# Editing a nanobody against a NifU C-terminal domain protein

The nanobody covered a largely helical surface of its target, where leucine, methionine and proline side chains lay among charged residues beside a loop. The target was a NIF system FeS cluster assembly NifU C-terminal domain-containing protein from Streptomycetaceae.

Target sequence: MTNKDISDEAVSQALAPLAQTLAADDYQLNCARSAPHHVLVTVTAGPAACADCLVPKELIERMALQRLRALGPSAPWAVEVRYPTDPAETITR

Starting nanobody (VHH) sequence: DVQLVESGGGLVQAGGSLRLSCAASGFTSNDYYPYWGRQAPGKGREWVSGIIINWGVTAYAKSVKGRFTISRDNAKNTLYLQMNNLKPEDTALYYCARSELGRRRGLYWGQGTQVTVSS

Here is the predicted structure of the unmutated complex.
């Protein structure tokens, strides 16, 4: 199995179980690639989401890496996690 | 009734080891997030380590990584924290907690077990 041409769909499918886990507490997971093996995981809160129910980012990162390493075991995966409670990059004016 | 009971705390010299236990009872969910926290005198609560049960994923606070190990015995419904190379700054009330994933917030805490590390 080569990991040269891992598709965006394959990455999304690999992270689907993580997305389902978060959806149970009304959180949404979106993923995007900033580089071939760099995945940005963005978690956003739904209207019924419980802030205290969201685990520390370290656990989300490790869950995502576990899935990606199963997809491409030799790839140098890196994951960045953004939470809804992160400081907003808001430009006032 | 749901219950979390910690045990295994005590007085230990620096460099020593302790193993904490947290027995859980009365819970019905199979998809949950158990973790250890601690509160030192005059400080707020600090997350120490946790497990995502269905994923087998663990993580640690930077201050304890490499010294503490979290584990679980499914048959006994018990969470453990093995603490090695203990330091005076590890002195705290250690408590276990449990959040039931996929349900309305159900955060439960034990009463805690005291760990005191002397020089």
């Amino acid at each position: 199995m080569t990991n040269k041409d891992i598709s965006d769909e394959a990455v999304s499918q690999a992270l689907a179980p993580l997305a389902q886990t978060l959806a149970a507490d009304d959180y949404q997971l979106n993923c995007a690639r900033s580089a071939p093996h760099h995945v940005l995981v963005t978690v956003t809160a739904g209207p019924a989401a419980c802030a205290d129910c969201l685990v520390p980012k370290e656990l989300i990162e490790r869950m995502a890496l576990q899935r990606l390493r199963a997809l491409g075991p030799s790839a140098p995966w890196a994951v960045e996690v953004r939470y809804p409670t992160d400081p907003a990059e808001t430009i006032t004016r | 009734d749901v219950q979390l009971v910690e045990s295994g705390g005590g007085l230990v010299q620096a460099g020593g080891s302790l193993r904490l236990s947290c027995a859980a009872s009365g819970f019905t969910s199979n998809d949950y997030y158990p973790y250890w926290g601690r509160q030192a005198p005059g400080k707020g609560r600090e997350w120490v380590s946790g497990i995502i049960i269905n994923w087998g994923v663990t993580a640690y606070a930077k201050s304890v990584k490499g010294r503490f190990t979290i584990s679980r015995d499914n048959a006994k419904n018990t969470l453990y924290l093995q603490m090695n190379n203990l330091k005076p700054e590890d002195t705290a009330l250690y408590y276990c907690a449990r959040s039931e994933l996929g349900r309305r917030r159900g955060l439960y805490w034990g009463q805690g077990t005291q760990v005191t590390v002397s020089s």

All structures were computed, and every binding outcome was a prediction from a modelled interface, not a measurement. Numbering ran sequentially along each chain, with no antibody scheme. Each step edited the working design, the best binder so far, and was compared with it.

## Step 1: p.Trp55Phe

Binder Trp55, in CDR2, lay against target Pro17, Leu18, Met63 and Arg67 and made a backbone hydrogen bond to Gln66. When p.Trp55Phe was introduced, the prediction was much looser binding.

The variant could not be placed reliably on the target. Phenylalanine kept an aromatic ring but was probably too small to span the helical residues that the indole had bridged. Trp55 stayed.

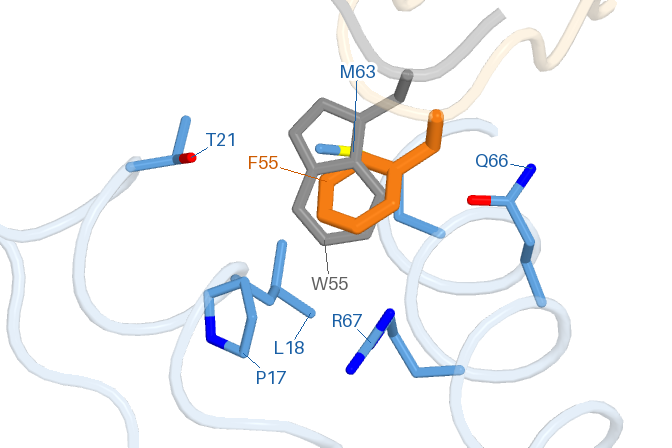
Overlay of p.Trp55Phe near target Pro17, Leu18, Met63 and Arg67, with the old side chain gray, the new one orange and target residues blue. These views use one predicted model apiece and draw its polar contacts as dashes; only those that persist from model to model count as bonds in the text.

## Step 2: p.Gly102Leu

Binder Gly102, in CDR3, made a backbone hydrogen bond to target Asp25. The p.Gly102Leu variant, as modelled, bound the target better.

The hydrogen bond dropped out, but the leucine settled against target Thr21, Leu22 and Val55. Covering this mostly nonpolar patch, which glycine had no side chain to reach, likely outweighed the loss. The edit entered the working design.

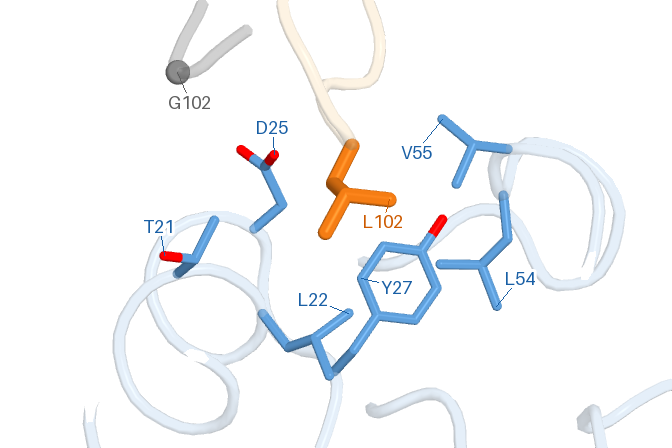
Overlay of p.Gly102Leu with target Thr21, Leu22, Asp25 and Val55.

## Step 3: p.Trp55Tyr and p.Val57Glu

In CDR2, Trp55 bridged target Pro17, Leu18, Met63 and Arg67, while binder Val57 rested on target Arg62 and Met63. Together, p.Trp55Tyr and p.Val57Glu were predicted to impair binding severely.

No dependable bound arrangement emerged. A smaller, more polar ring and a charge beside target Met63 could each have disrupted the nonpolar packing, but their effects were not separated. Neither was kept.

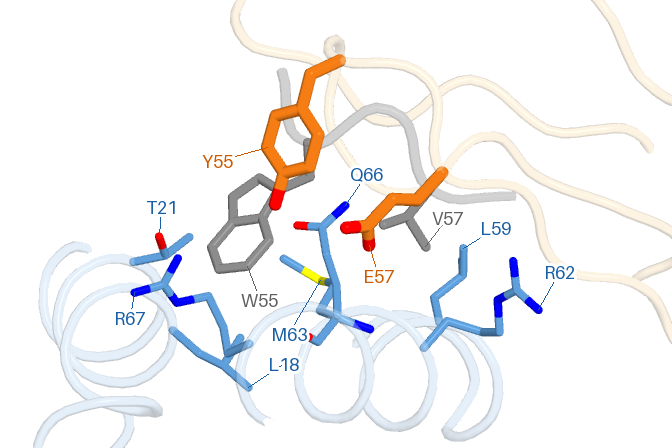
Overlay of p.Trp55Tyr and p.Val57Glu with target Leu18, Arg62, Met63 and Arg67.

## Step 4: p.Ile52Leu

Binder Ile52, in CDR2, touched target Leu59 and Met63. The modelled complex with the p.Ile52Leu variant held together less tightly than that of the working design.

Leucine reached the same two residues, but binder Leu102 lost contact with target Val55. Moving the side chain's branch point may have shifted how the nanobody sat, even with size and hydrophobicity unchanged. Ile52 was retained.

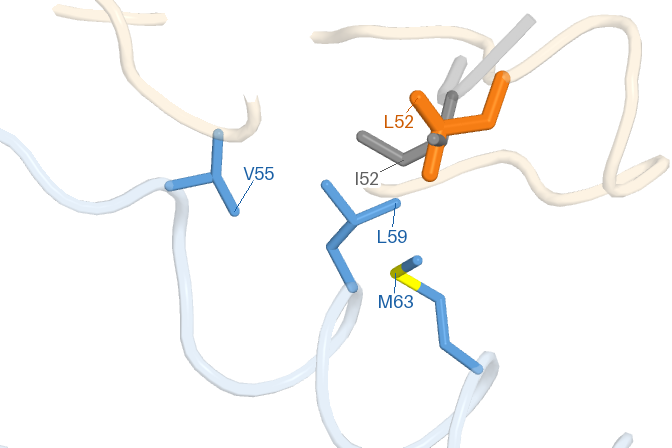
Close-up of p.Ile52Leu with target Val55, Leu59 and Met63.

## Step 5: p.Tyr33Asn

Binder Tyr33, in CDR1, leaned on target Val55 and Leu59. The prediction for p.Tyr33Asn: essentially no change in binding.

The shorter, polar asparagine had no consistent target contact. This suggested that the ring's packing added little in this design, or that something offset its loss. The working design kept tyrosine.

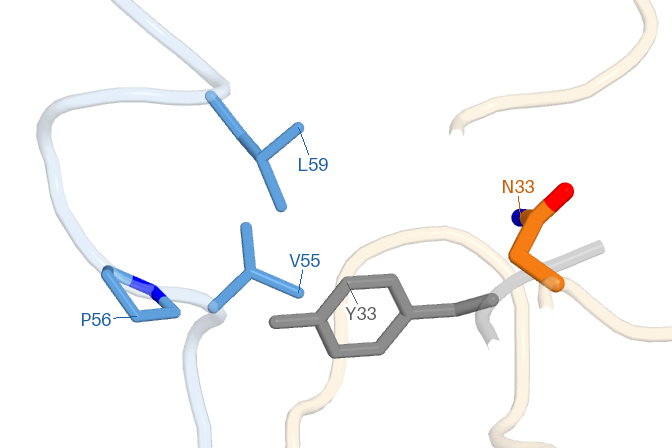
Close-up of p.Tyr33Asn with target Val55, Pro56 and Leu59.

## Step 6: p.Ile52Leu and p.Leu102Ile

Ile52 in CDR2 met target Leu59 and Met63, and Leu102 in CDR3 met target Thr21, Leu22 and Val55. For p.Ile52Leu with p.Leu102Ile, the predicted outcome was a loss of affinity.

Binder Leu52 kept both partners, while Ile102 reached only target Thr21 and Leu22. A new salt bridge from binder Lys65 to target Glu58 did not compensate. Since p.Ile52Leu alone had also cost the target Val55 contact, the loss could not be pinned on Ile102. Both edits were dropped.

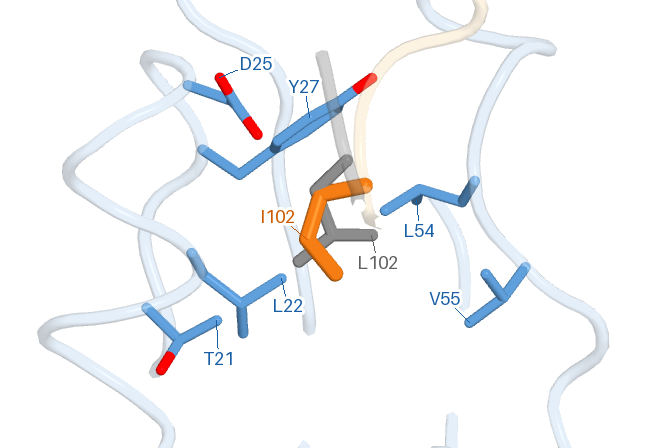
Close-up of p.Leu102Ile with target Thr21, Leu22 and Val55.

## Step 7: p.Thr58Ser and p.Arg104Gly

Thr58 in CDR2 made a backbone hydrogen bond to target Arg62, and Arg104 in CDR3 had no regular target partner. With p.Thr58Ser and p.Arg104Gly introduced, the model showed tighter binding.

Binder Ser58 only grazed target Leu59 and Arg62, and binder Leu102 lost target Val55. However, binder Gly104 formed a hydrogen bond with target Cys53, backbone to backbone. Glycine's flexibility may have let CDR3 approach the target loop, though neither edit was tested alone. Both were carried forward.

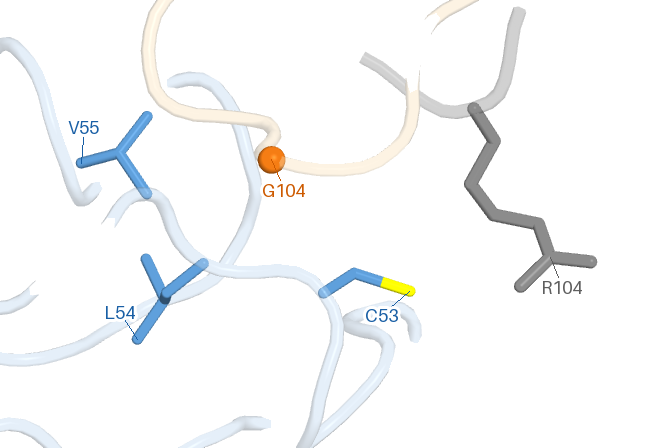
Overlay of p.Arg104Gly with target Cys53, Leu54 and Val55.

## Step 8: p.Tyr33Met

Tyr33 in CDR1 still rested on target Val55 and Leu59. The edit p.Tyr33Met was expected to impair binding greatly.

Methionine kept only target Val55. Target Glu58 lost its contact with binder Trp47 and gained a salt bridge with binder Lys65. Lost packing at position 33 was a poor explanation, since asparagine had been tolerated in an earlier design. Methionine may instead have disturbed the wider fit. Tyr33 remained.

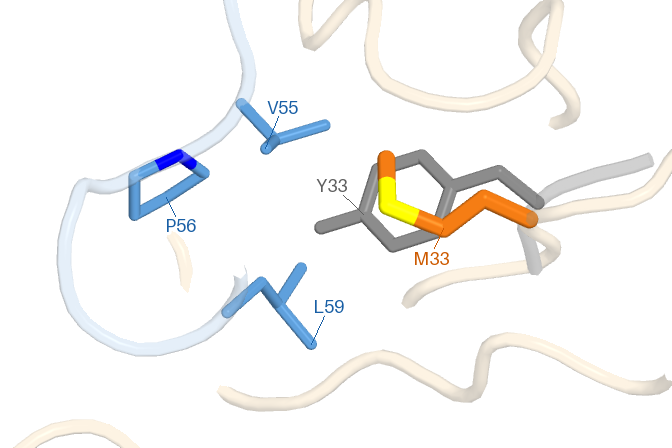
Close-up of p.Tyr33Met with target Val55, Pro56 and Leu59.

## Step 9: p.Asn30Ser

Asn30 in CDR1 had no lasting contact with the target. The computed complex with the p.Asn30Ser variant was about as tight as that of the working design.

Serine found no partner either, consistent with a mild polar exchange outside the interface. The edit was not adopted.

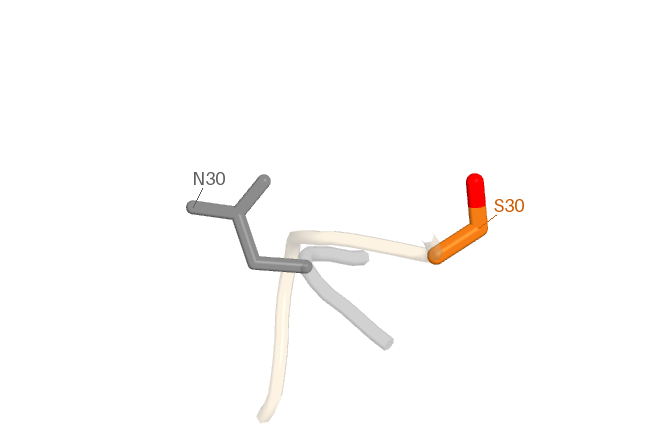
Overlay of p.Asn30Ser, with no target residue near enough to draw.

## Step 10: p.Tyr33Phe, p.Gly104Ala and p.Gly106Leu

Binder Tyr33 touched target Val55 and Leu59. In CDR3, Gly104 bonded to the backbone of target Cys53, and binder Gly106 had no settled contact. The prediction for p.Tyr33Phe, p.Gly104Ala and p.Gly106Leu combined: a far worse binder.

Phe33 and Ala104 preserved their predecessors' contacts and Leu106 added none, so the contacts did not explain the result. Replacing two glycines may have restricted the shapes open to CDR3. All three edits were discarded.

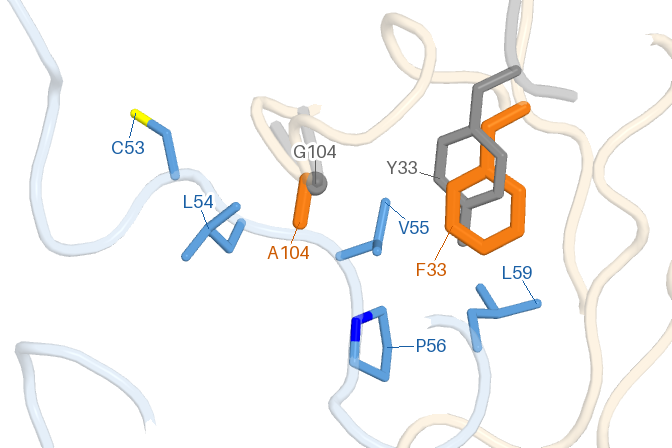
Close-up of p.Tyr33Phe and p.Gly104Ala with target Cys53, Val55 and Leu59.

## Step 11: p.Trp55Leu and p.Val57Gln

Binder Trp55 spanned target Pro17, Leu18, Met63 and Arg67, and its CDR2 neighbour Val57 covered target Arg62 and Met63. For p.Trp55Leu with p.Val57Gln, the predicted outcome was a large loss of affinity.

The model gave no trustworthy placement, as with every variant lacking Trp55. Leucine probably could not replace the broad, flat indole, although the polar glutamine may also have contributed. The working design was unchanged.

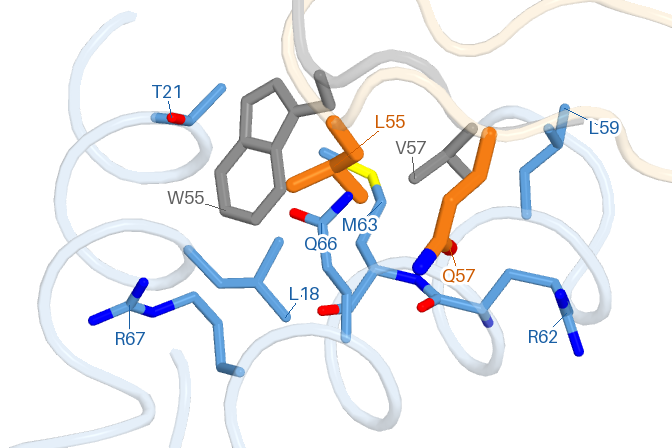
Overlay of p.Trp55Leu and p.Val57Gln with target Leu18, Arg62, Met63 and Arg67.

## Step 12: p.Gly106Leu

Gly106 in CDR3 did not consistently touch the target. When p.Gly106Leu was introduced alone, the computed binding was looser.

Leucine gained no stable contact, so the cost may have lain in loop shape or internal crowding. The loss was smaller than in step 10, suggesting that one or both of the other edits had added to it there. Gly106 stayed.

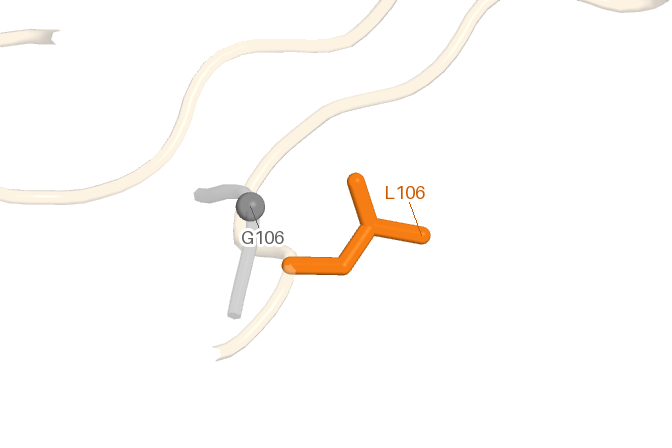
Close-up of p.Gly106Leu, with no target residue within drawing range.

## Step 13: p.Gly56Thr

Binder Gly56, between Trp55 and Val57 in CDR2, brushed target Gln66. The p.Gly56Thr variant, by prediction, bound the target worse.

Threonine held no regular contact. Glycine allows backbone angles that a beta-branched residue resists, so the edit may have strained the turn presenting its two neighbours to the target. It was set aside.

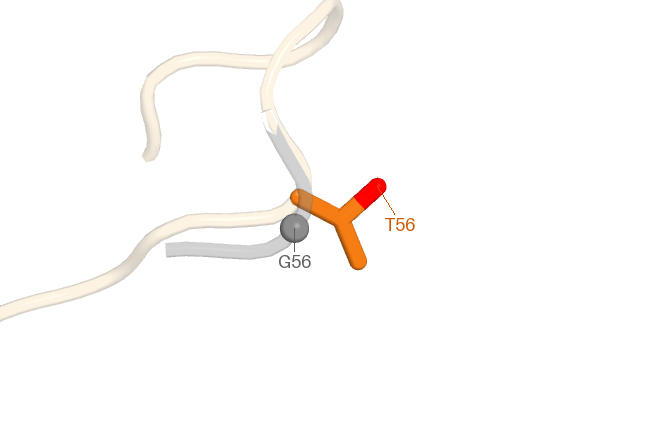
Close-up of p.Gly56Thr, with no target residue close enough to appear.

## Step 14: p.Asn54Ala, p.Glu100Arg and p.Leu101Gly

Asn54 in CDR2 and Glu100 in CDR3 lacked persistent target contacts, while binder Leu101 lay on target Thr21. Together, p.Asn54Ala, p.Glu100Arg and p.Leu101Gly were predicted to improve binding.

Binder Ala54 and Arg100 also lacked partners, and Gly101 only skimmed target Asp25. Next door, binder Leu102 gained a backbone hydrogen bond to target Asp25 and recovered target Val55. The new glycine may have let Leu102 seat better, and the added positive charge may have suited the acidic target residues near CDR3. No single edit could be credited, and all three were kept.

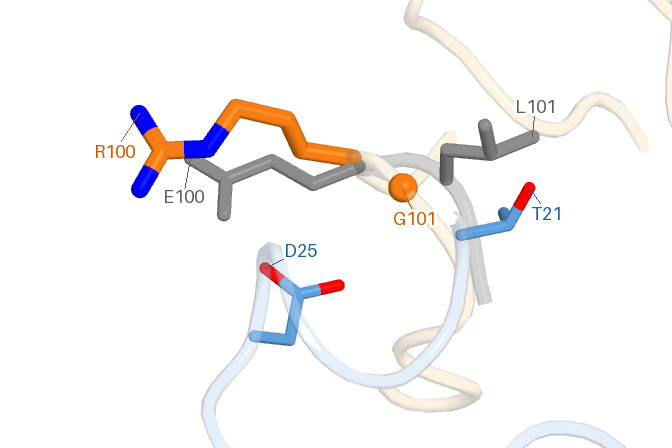
Close-up of p.Leu101Gly and p.Glu100Arg with target Thr21 and Asp25.

## Step 15: p.Gly106Leu

In the altered CDR3, Gly106 still had no firm target contact. The modelled complex with the p.Gly106Leu variant was less tight than that of the working design.

Leucine again made no lasting contact. The same result in two backgrounds strengthened the inference that the loop needed a small or flexible residue here. Glycine was retained.

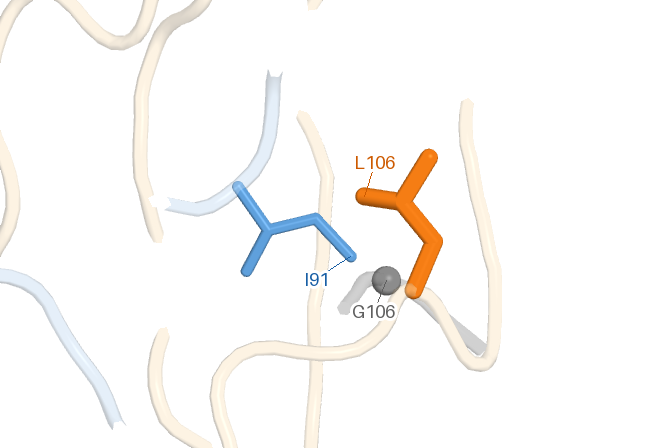
Close-up of p.Gly106Leu with target Ile91.

## Step 16: p.Tyr32Gly

Tyr32 in CDR1 had no consistent partner on the target. The prediction for p.Tyr32Gly: a better binder.

Glycine had none either, so direct contacts left the gain unexplained. Removing the ring may have given the neighbouring binder loops room to settle. The edit joined the working design.

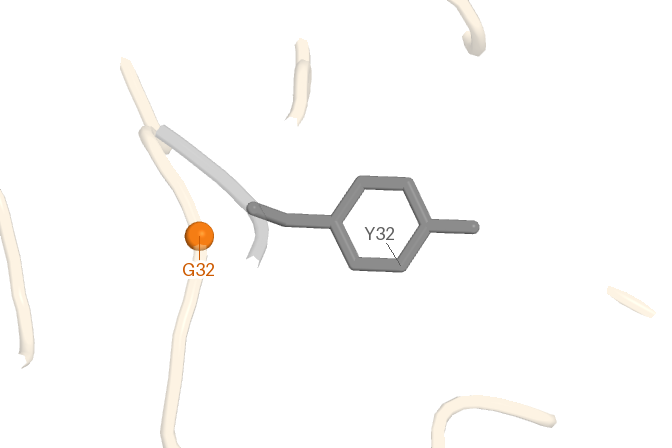
Close-up of p.Tyr32Gly, with no target residue near enough to show.

## The final design

The best design overall came from step 16 and was predicted to bind far better than the start, with a confidently modelled interface. It carried p.Tyr32Gly, p.Asn54Ala, p.Thr58Ser, p.Glu100Arg, p.Leu101Gly, p.Gly102Leu and p.Arg104Gly.

Final sequence: DVQLVESGGGLVQAGGSLRLSCAASGFTSNDGYPYWGRQAPGKGREWVSGIIIAWGVSAYAKSVKGRFTISRDNAKNTLYLQMNNLKPEDTALYYCARSRGLRGRGLYWGQGTQVTVSS

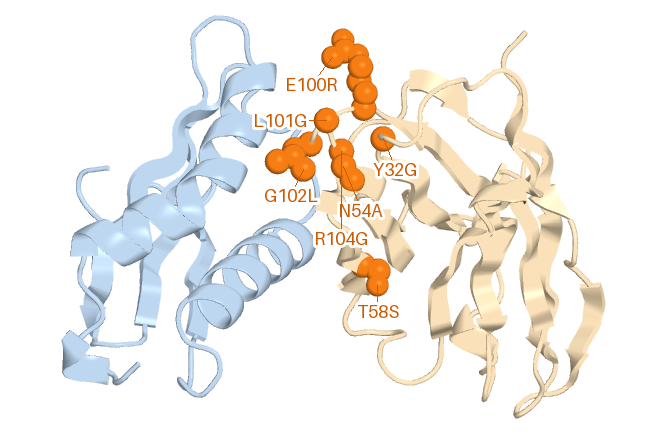
The whole final complex, with the target pale blue, the binder pale orange and side chains that differ from the start as orange spheres.

## What this target wanted from a binder

The predictions favored nonpolar coverage of the target's helices, anchored by tryptophan at binder position 55 across target Pro17, Leu18, Met63 and Arg67. Binder Ile52, preferred over leucine, covered target Leu59 and Met63. Binder Tyr33, Trp47, Val57 and Ala59 extended this surface, though the last three were never varied alone.

In CDR3, they favored leucine at position 102, which finally touched target Thr21, Leu22, Val55 and Met63 and made backbone hydrogen bonds to Asp25 and Val55. Binder glycines at 101 and 104 accompanied predicted gains, the latter bonding to the backbone of target Cys53. Two unedited binder residues, Arg103 and Arg105, formed salt bridges with target Asp25 and Asp52 respectively, suggesting that positive charge suited this edge.

The predictions argued against replacing binder Trp55, placing methionine at 33, or adding bulk at Gly56 and Gly106. Overall, they favored well-fitted hydrophobic side chains on the target, with glycines nearby that probably let the loops bring them into place.